Fitting a helical minibinder to a diamine N-acetyltransferase

The surface covered by the binder on this diamine N-acetyltransferase from Cytophagales consisted of short helical stretches and the loops around them. It presented a mixture of acidic side chains, exposed backbone and nonpolar groups.

The target sequence was: MSLLLHGTDIALRPATRQDRHPIFEWLAHSDLTPLMLGPPTFPENPAPTWVEFVHDYAASYFDDTAPLQGRCFVIERNGEAIGQINYNAIDPERRATELDIWLAHSRHAGKGYGPDAIQTLCTYLAETFGCRDVYLAPSRRNAGAVRAYAKAGFAETPEAPPWFVPDYPDTVVMVKRLLP

The starting binder, 67 residues arranged in three helices, was: MTIEEVREAYEIIIEMPGEEIEEAFEELKKEVEEQKDTYTEEELKEIEFMLRRLLKIVKRYQLEKKR

Here is the predicted structure of the unmutated complex.
Amino acid sequence: MSLLLHGTDIALRPATRQDRHPIFEWLAHSDLTPLMLGPPTFPENPAPTWVEFVHDYAASYFDDTAPLQGRCFVIERNGEAIGQINYNAIDPERRATELDIWLAHSRHAGKGYGPDAIQTLCTYLAETFGCRDVYLAPSRRNAGAVRAYAKAGFAETPEAPPWFVPDYPDTVVMVKRLLP
Amino acid sequence: MTIEEVREAYEIIIEMPGEEIEEAFEELKKEVEEQKDTYTEEELKEIEFMLRRLLKIVKRYQLEKKR
């Protein structure tokens, strides 16, 4: 039986090995890539090569062998893959993790699918792993993302987890506190 | 080290088992810093990117070790 997580307008399907390359392409080679990575806006954070991506998203992100080390999900709407969302390694002492999310194409943007996916995954993390806190670390240059995350229940925090490494000189660390 | 050698080292290090990466990262970081003035501005940006990615891996592995 597949583990399908139901949101309001989307579902999260656990990613498989077949999803790994499409998920990379959405990040590195889509119409959204220039808005998320690289020059002119983010010259300090270029899009990853395949080798770099594979290191960030190890094979275990695409099966059930190591769920505490991170896992990718495909965001689906009406059976169509519209993006991906993942959590990373779970800090057992803080009961905390980090999320990453990106859509497959700009036509899916601005329709509430990001916040829906975030809420859906956060519920799963709380119920399945007892996760208490979830972090995001966008650039302040991406005001739209910061505003969207605020609508999804994230708030700025001055304290980053000890495992945090900023991607941007102007990173804002945001946290969503998950309720039991 | 030339930039080509730094790239080569980076590619080797990112494929190492997690427990071996931290030491290799610190060695590469030290080597690059000792010869920082031999790199162009563009090369330094590329080196900074590679080191930042390795540091993220080191921090992630330290977190995984705590389990």
């Amino acid at each position: 039986m597949s583990l399908l997580l139901h949101g309001t307008d989307i579902a999260l399907r656990p990613a498989t090995r077949q999803d790994r390359h499409p998920i990379f392409e959405w990040l590195a080679h889509s119409d959204l890539t220039p808005l998320m990575l690289g020059p002119p806006t983010f010259p300090e954070n270029p899009a990853p090569t395949w080798v770099e991506f594979v290191h960030d998203y190890a094979a275990s992100y695409f099966d059930d062998t190591a769920p505490l080390q991170g896992r990718c999900f495909v965001i689906e709407r009406n059976g169509e893959a519209i993006g991906q969302i993942n959590y990373n390694a779970i800090d057992p002492e803080r009961r905390a993790t980090e999320l990453d999310i990106w859509l497959a194409h700009s036509r899916h943007a601005g329709k509430g699918y990001g916040p829906d996916a975030i809420q859906t995954l956060c519920t799963y993390l709380a119920e399945t792993f007892g996760c208490r806190d979830v972090y995001l670390a966008p650039s302040r240059r991406n005001a739209g993302a910061v505003r969207a995350y605020a609508k999804a229940g994230f708030a700025e925090t001055p304290e980053a987890p000890p495992w945090f490494v900023p991607d941007y000189p102007d990173t804002v660390v945001m946290v969503k506190r998950l309720l039991p | 080290m030339t930039i080509e050698e730094v790239r080569e080292a980076y590619e080797i290090i990112i494929e190492m088992p997690g427990e071996e990466i931290e030491e290799a990262f610190e060695e590469l970081k030290k080597e690059v810093e000792e010869q920082k003035d031999t790199y162009t501005e563009e090369e330094l940006k590329e080196i900074e990117f590679m080191l930042r990615r390795l540091l993220k891996i080191v921090k992630r592995y330290q977190l995984e070790k705590k389990r």

Every structure here was computed, and every effect on binding was judged from a model's assessment of the predicted interface, not from measurement. Each candidate was made from the best design so far, called the incumbent, and compared with it. Mutations always refer to the binder.

The first candidate, Y10->K/L55->Y, was expected to weaken the complex. It exchanged an aromatic residue in the first helix for a charged one and enlarged a nonpolar residue in the third. Neither it nor the starting binder could be placed reliably on the target, so no contacts explained the difference. The starting binder remained the incumbent.

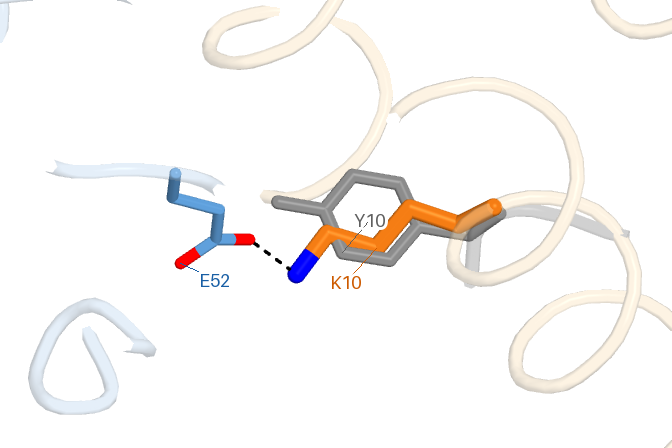
Y10->K is shown with target E52, with the old side chain in gray, the new one in orange and the target residue in blue. Throughout, dashed lines are the polar contacts of just the one model drawn; the text follows the consensus of the predictions, so the two can differ.

In a word, the prediction for R67->Q was better. The binder now took up a defined position, with its terminal glutamine hydrogen bonding to the backbone of target L68 and I90 and resting against L68. A neutral amide can both donate and accept hydrogen bonds, which probably suited this exposed backbone better than arginine did. This candidate became the incumbent.

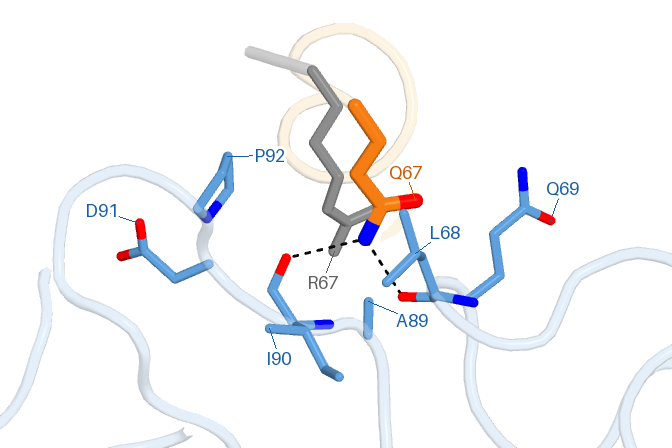
R67->Q is shown with target L68, Q69, I90 and P92.

The R53->F/Q67->N variant showed reduced predicted binding and was set aside. In the third helix, F53 lay against target E52 and D56 but lacked the arginine's salt bridge to D56 and hydrogen bond to the E52 backbone. Binder K56 and R60 paired with target D56 instead. The shorter N67 kept the bond to target I90 but lost that to L68. Either mutation could have been responsible.

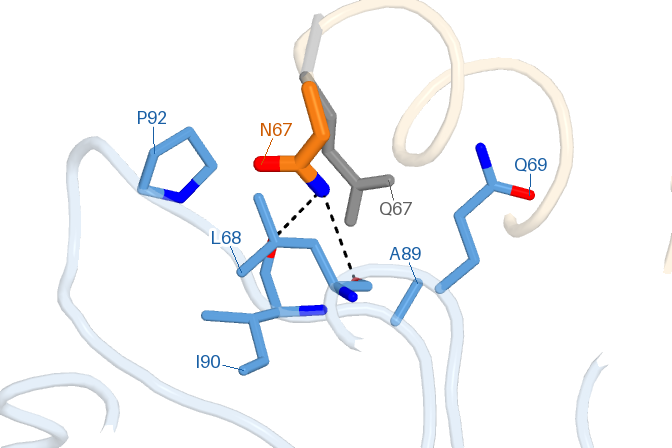
Q67->N is shown with target L68, I90 and P92.

F49->R/K59->Y, both in the third helix, was expected to strengthen the complex. K59 had touched target W163, whereas Y59 covered both W163 and V165, plausibly because a ring offers a broader nonpolar face. R49 only grazed target N45 and P46, where F49 had packed. Elsewhere, binder K66 gained a salt bridge to target E93, while binder Y10, I14 and R52 lost hydrogen bonds. Both mutations were carried forward, their separate contributions unknown.

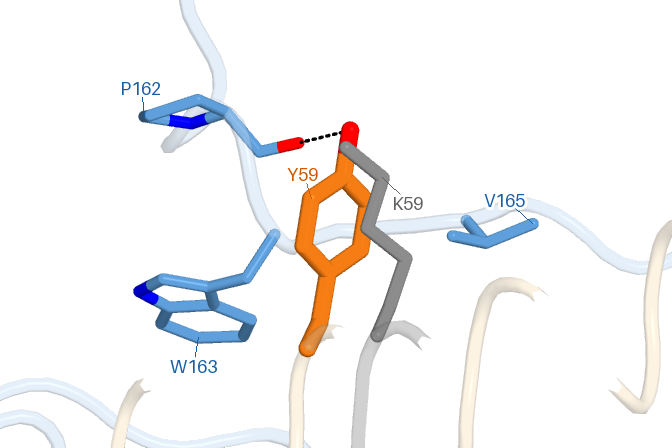
K59->Y is shown with target P162, W163 and V165.

The computed verdict on R49->K/K66->E was far worse, and the model could no longer settle on a placement. R49 had made only slight contact, but K66, at the end of the third helix, had lain against target P92 and formed a salt bridge with E93. Putting a glutamate beside that acid may have caused repulsion, although a cost from K49 could not be excluded. The incumbent stood.

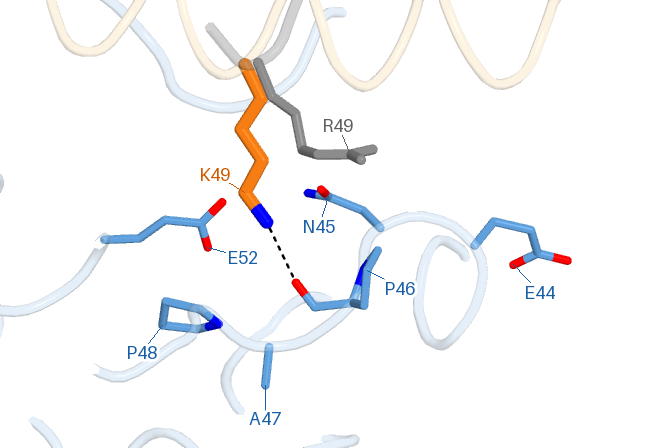
R49->K is shown with target N45, P46 and E52.

The E15->K/E64->S variant showed essentially unchanged predicted binding and was not adopted. E15 in the first helix had only brushed target H55, and lysine found no lasting partner. Serine at 64 loosened the contact with target Q69, while binder R49 and R60 gained contacts with target P46 and D56, respectively. Both mutated positions appeared fairly tolerant.

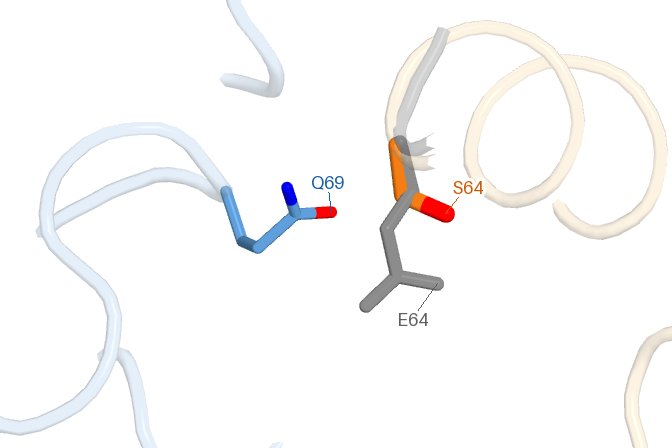
E64->S is shown with target Q69.

L55->M was expected to weaken the complex. The branched leucine in the third helix had sat against target V165, which methionine scarcely reached. Methionine is also nonpolar, so the loss probably reflected its shape and flexibility. Closer contact between binder R49 and target P46 did not compensate, and leucine stayed.

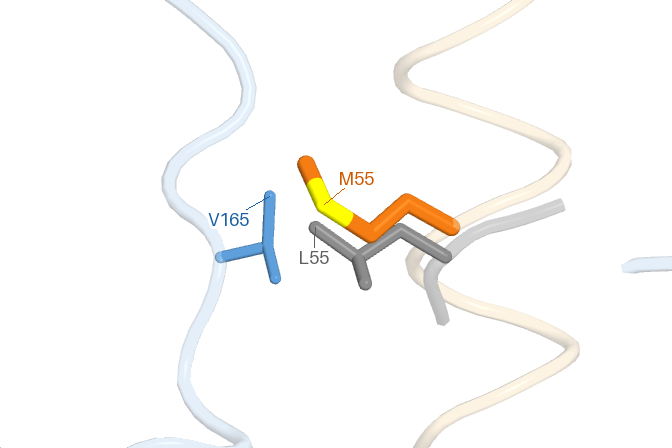
L55->M is shown with target V165.

For K56->W/R60->L, the prediction was much worse, with no dependable binding arrangement. K56 had made use of both parts of a lysine, with a chain to lie against target V165 and a charge to pair with D167. R60 had been in light contact with target Y61, Q69 and A89. Removing both charges from a helix facing an acidic surface was a likely cause, though tryptophan's bulk may also have mattered. Neither mutation was kept.

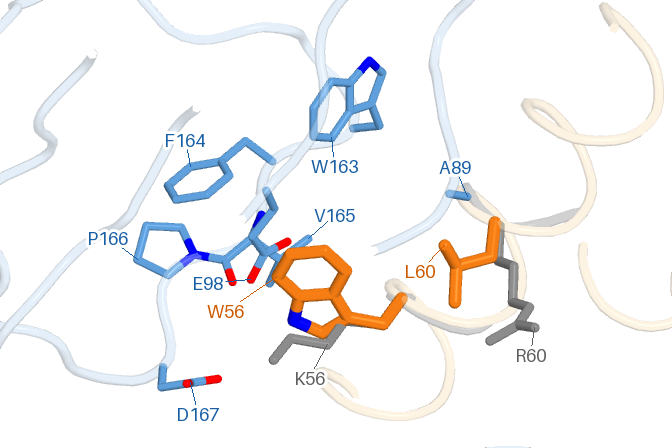
K56->W/R60->L is shown with target A89, W163, V165 and D167.

The Y59->E/R60->N variant showed sharply reduced predicted binding and was discarded. It put a carboxylate where the tyrosine ring had covered target W163 and V165, and the binder lost its defined position. Burying a charge against nonpolar groups is costly, but the accompanying loss of R60 prevented a clean assignment.

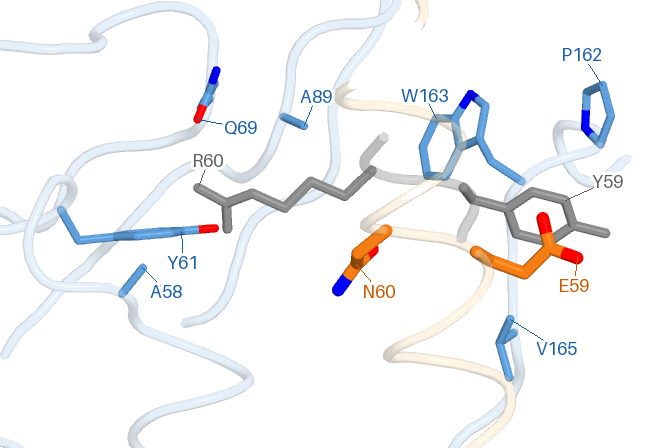
Y59->E/R60->N is shown with target Y61, Q69, W163 and V165.

R53->K/K56->Y was expected to weaken the complex greatly. In the incumbent, R53 formed salt bridges with target E52 and D56, and K56 with target D167. The candidate, which could not be placed with any certainty, preserved the charge at 53 but removed it at 56. This again suggested a need for K56, without isolating it, and the incumbent was retained.

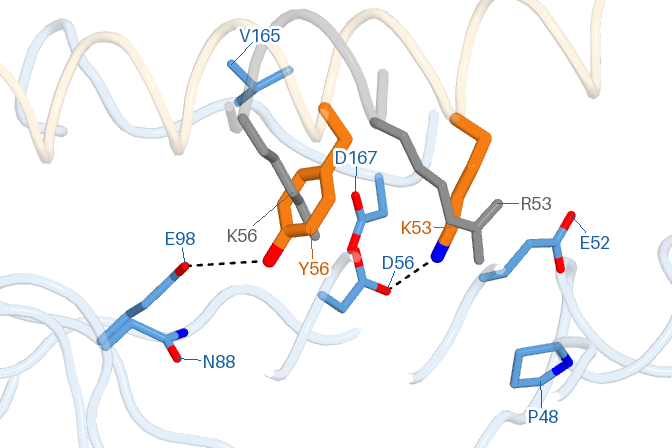
R53->K/K56->Y is shown with target E52, D56, V165 and D167.

Put briefly, Q67->K was predicted to be far worse. The incumbent's glutamine hydrogen bonded to target Q69 as well as to the backbone of L68 and I90, and replacing it was enough to leave the binding geometry unresolved. Lysine, like the original arginine, has a charged side chain that cannot accept a hydrogen bond, which supported the inference that this site favored an amide. Q67 stayed.

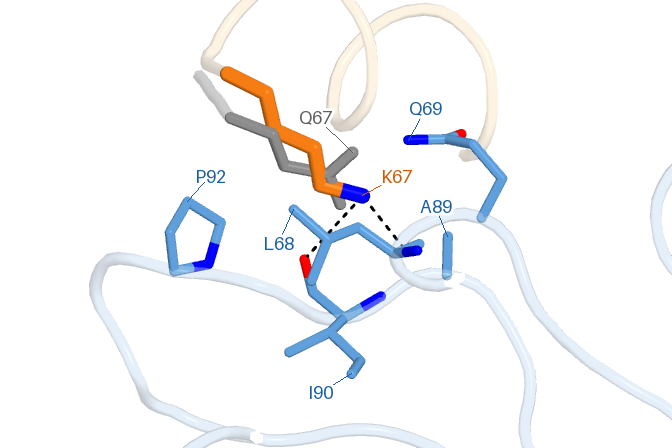
Q67->K is shown with target L68, Q69 and I90.

The R52->N/R53->Y variant showed a large fall in predicted binding and was dropped. It removed neighboring arginines from the third helix, R52 having leaned on target V165 and R53 having paired with target E52 and D56. No reliable complex remained to inspect, but lost reach and lost positive charge were both plausible causes.

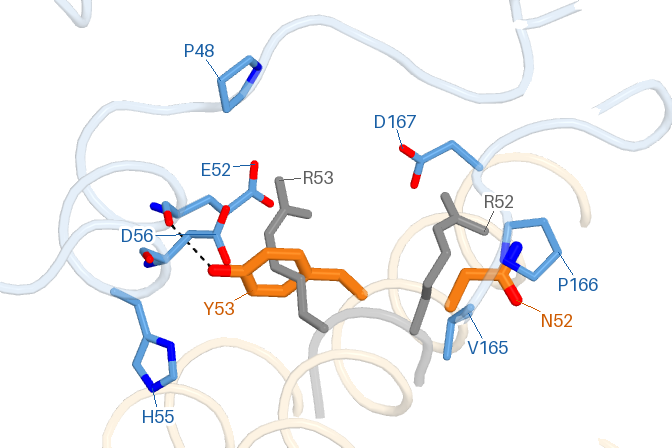
R52->N/R53->Y is shown with target E52, D56, V165 and D167.

R60->G/Q67->A was expected to weaken the complex severely. Alanine has no side-chain group to bond with the backbone of target L68 and I90, and glycine at 60 both removed a charge and may have loosened the third helix. The model found no convincing placement, and the incumbent was unchanged.

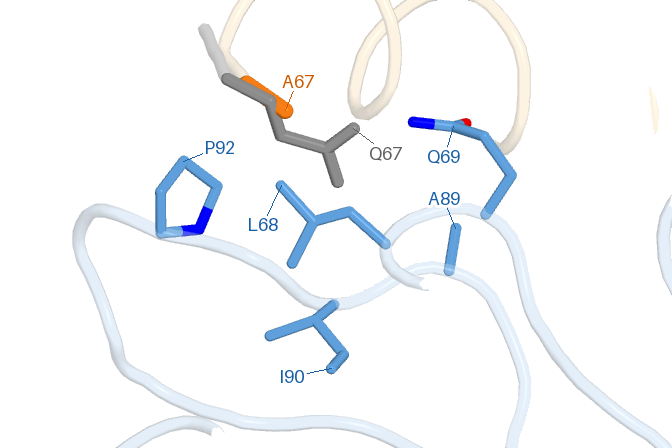
Q67->A is shown with target L68, I90 and P92.

The computed verdict on R60->H/Q67->L was far worse, although this candidate held a defined position. H60 skimmed target Y61, Q69 and A89 much as arginine had. L67 still lay against target L68 and P92, but the glutamine's hydrogen bonds were gone. Filling the space therefore seemed insufficient, with the caveat that histidine also gave up most of the charge at 60. Both mutations were rejected.

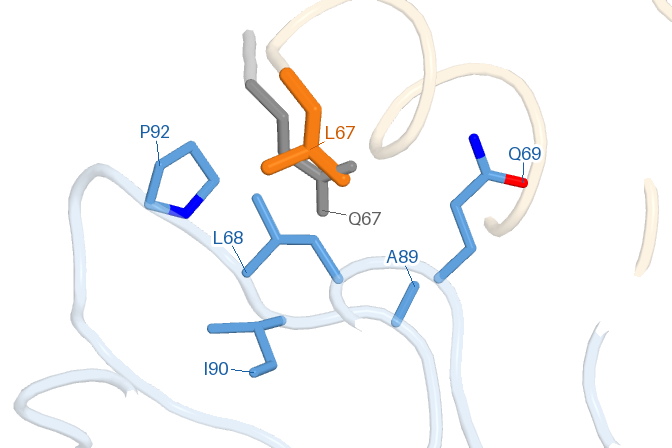
Q67->L is shown with target L68, Q69, I90 and P92.

The E46->L/R53->F variant showed improved predicted binding and became the incumbent. F53 packed against target E52 and D56 without the arginine's salt bridges, and neither residue at 46 made a steady contact. In the first helix, binder Y10 gained packing and a hydrogen bond with target E52, and binder I14 met target V51, while binder K66 let go of target P92 and E93. Salt bridges from 53 were thus dispensable here. The earlier setback with F53 may have come from N67, though the surrounding sequence also differed.

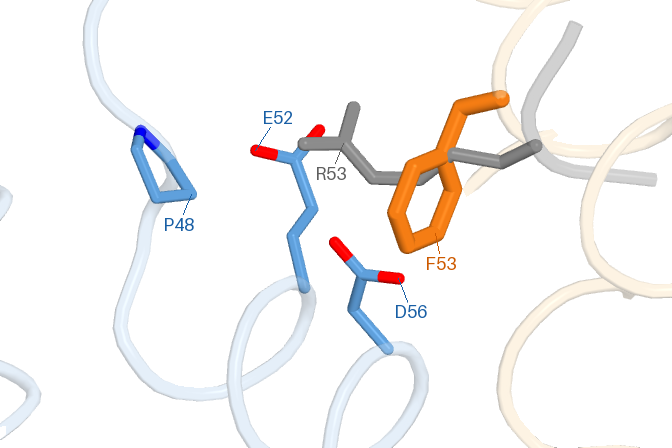
R53->F is shown with target P48, E52 and D56.

R52->Y was expected to weaken the complex greatly. In the new incumbent, R52 hydrogen bonded to the backbone of target E44 and D167 and lay along V165 and D167, linking separate loops. A rigid tyrosine probably could not reproduce the reach and hydrogen bonding of arginine. The binder's position became uncertain, and R52 was retained.

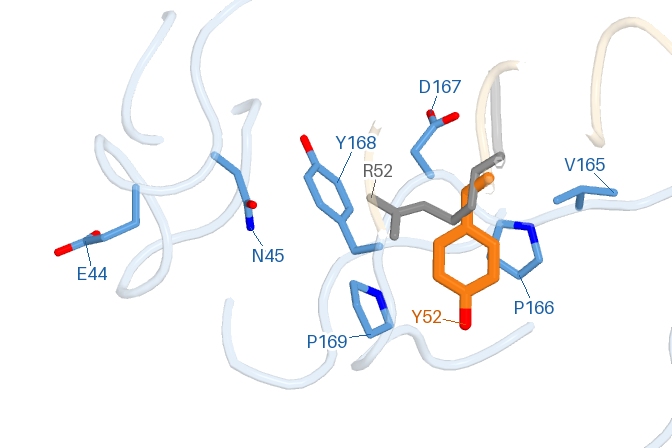
R52->Y is shown with target E44, V165, P166 and D167.

In a word, the prediction for I21->W/I57->L was better. In the third helix, L57 settled against target H55, which isoleucine had only grazed, perhaps because leucine branches farther from the backbone. Position 21, in the second helix, had no lasting target contact before or after, although an indirect effect was possible. Binder I14 lost its contact with target V51. Both mutations were kept.

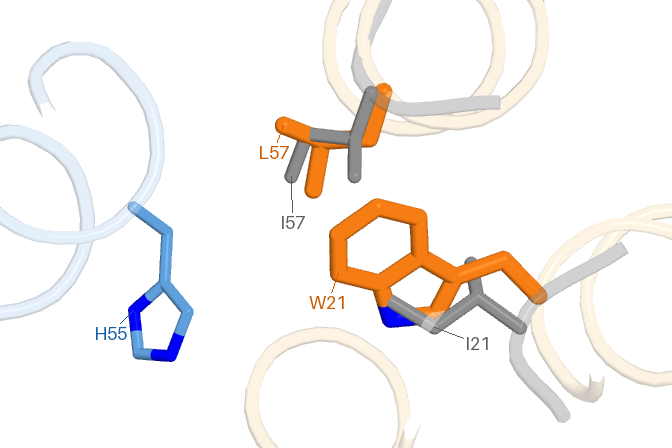
I21->W/I57->L is shown with target H55.

The best design overall thus carried I21->W/E46->L/F49->R/R53->F/I57->L/K59->Y/R67->Q. It had a confidently modelled interface and was predicted to bind far better than the starting binder.

Its sequence was: MTIEEVREAYEIIIEMPGEEWEEAFEELKKEVEEQKDTYTEEELKLIERMLRFLLKLVYRYQLEKKQ

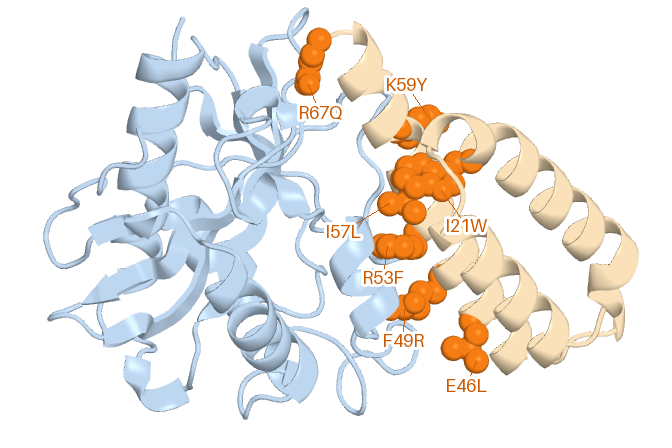
The whole final complex is shown with the target in pale blue, the binder in pale orange and the side chains that differ from the start as orange spheres.

The predictions favored an interface carried by the binder's third helix and ending in a glutamine at 67, bonded to the backbone of target L68 and I90. Along that helix, they favored long, positive side chains facing acids and exposed backbone. In the final model, R49 paired with target E52, K56 with target D56 and D167, and R60 with target D56, while R52 bonded to the backbone of target P166. Of these basic residues, only R52 was tested alone.

Between the charges, the predictions favored aromatic rings and leucines: Y59 on target W163 and V165, L55 on target V165, F53 on target E52 and D56, L57 on target H55, and L46 on target P46. Binder Y10 and I14 added support from the first helix, and the untested L63 lay against target A89, D91 and W163. The clearest things to avoid were a positive residue at 67, tyrosine at 52 and methionine at 55. With the weaker evidence of paired mutations, the predictions also disfavored shorter or nonpolar residues at 67, aromatics at 56, acids at 59 or 66, and the loss of arginine at 60.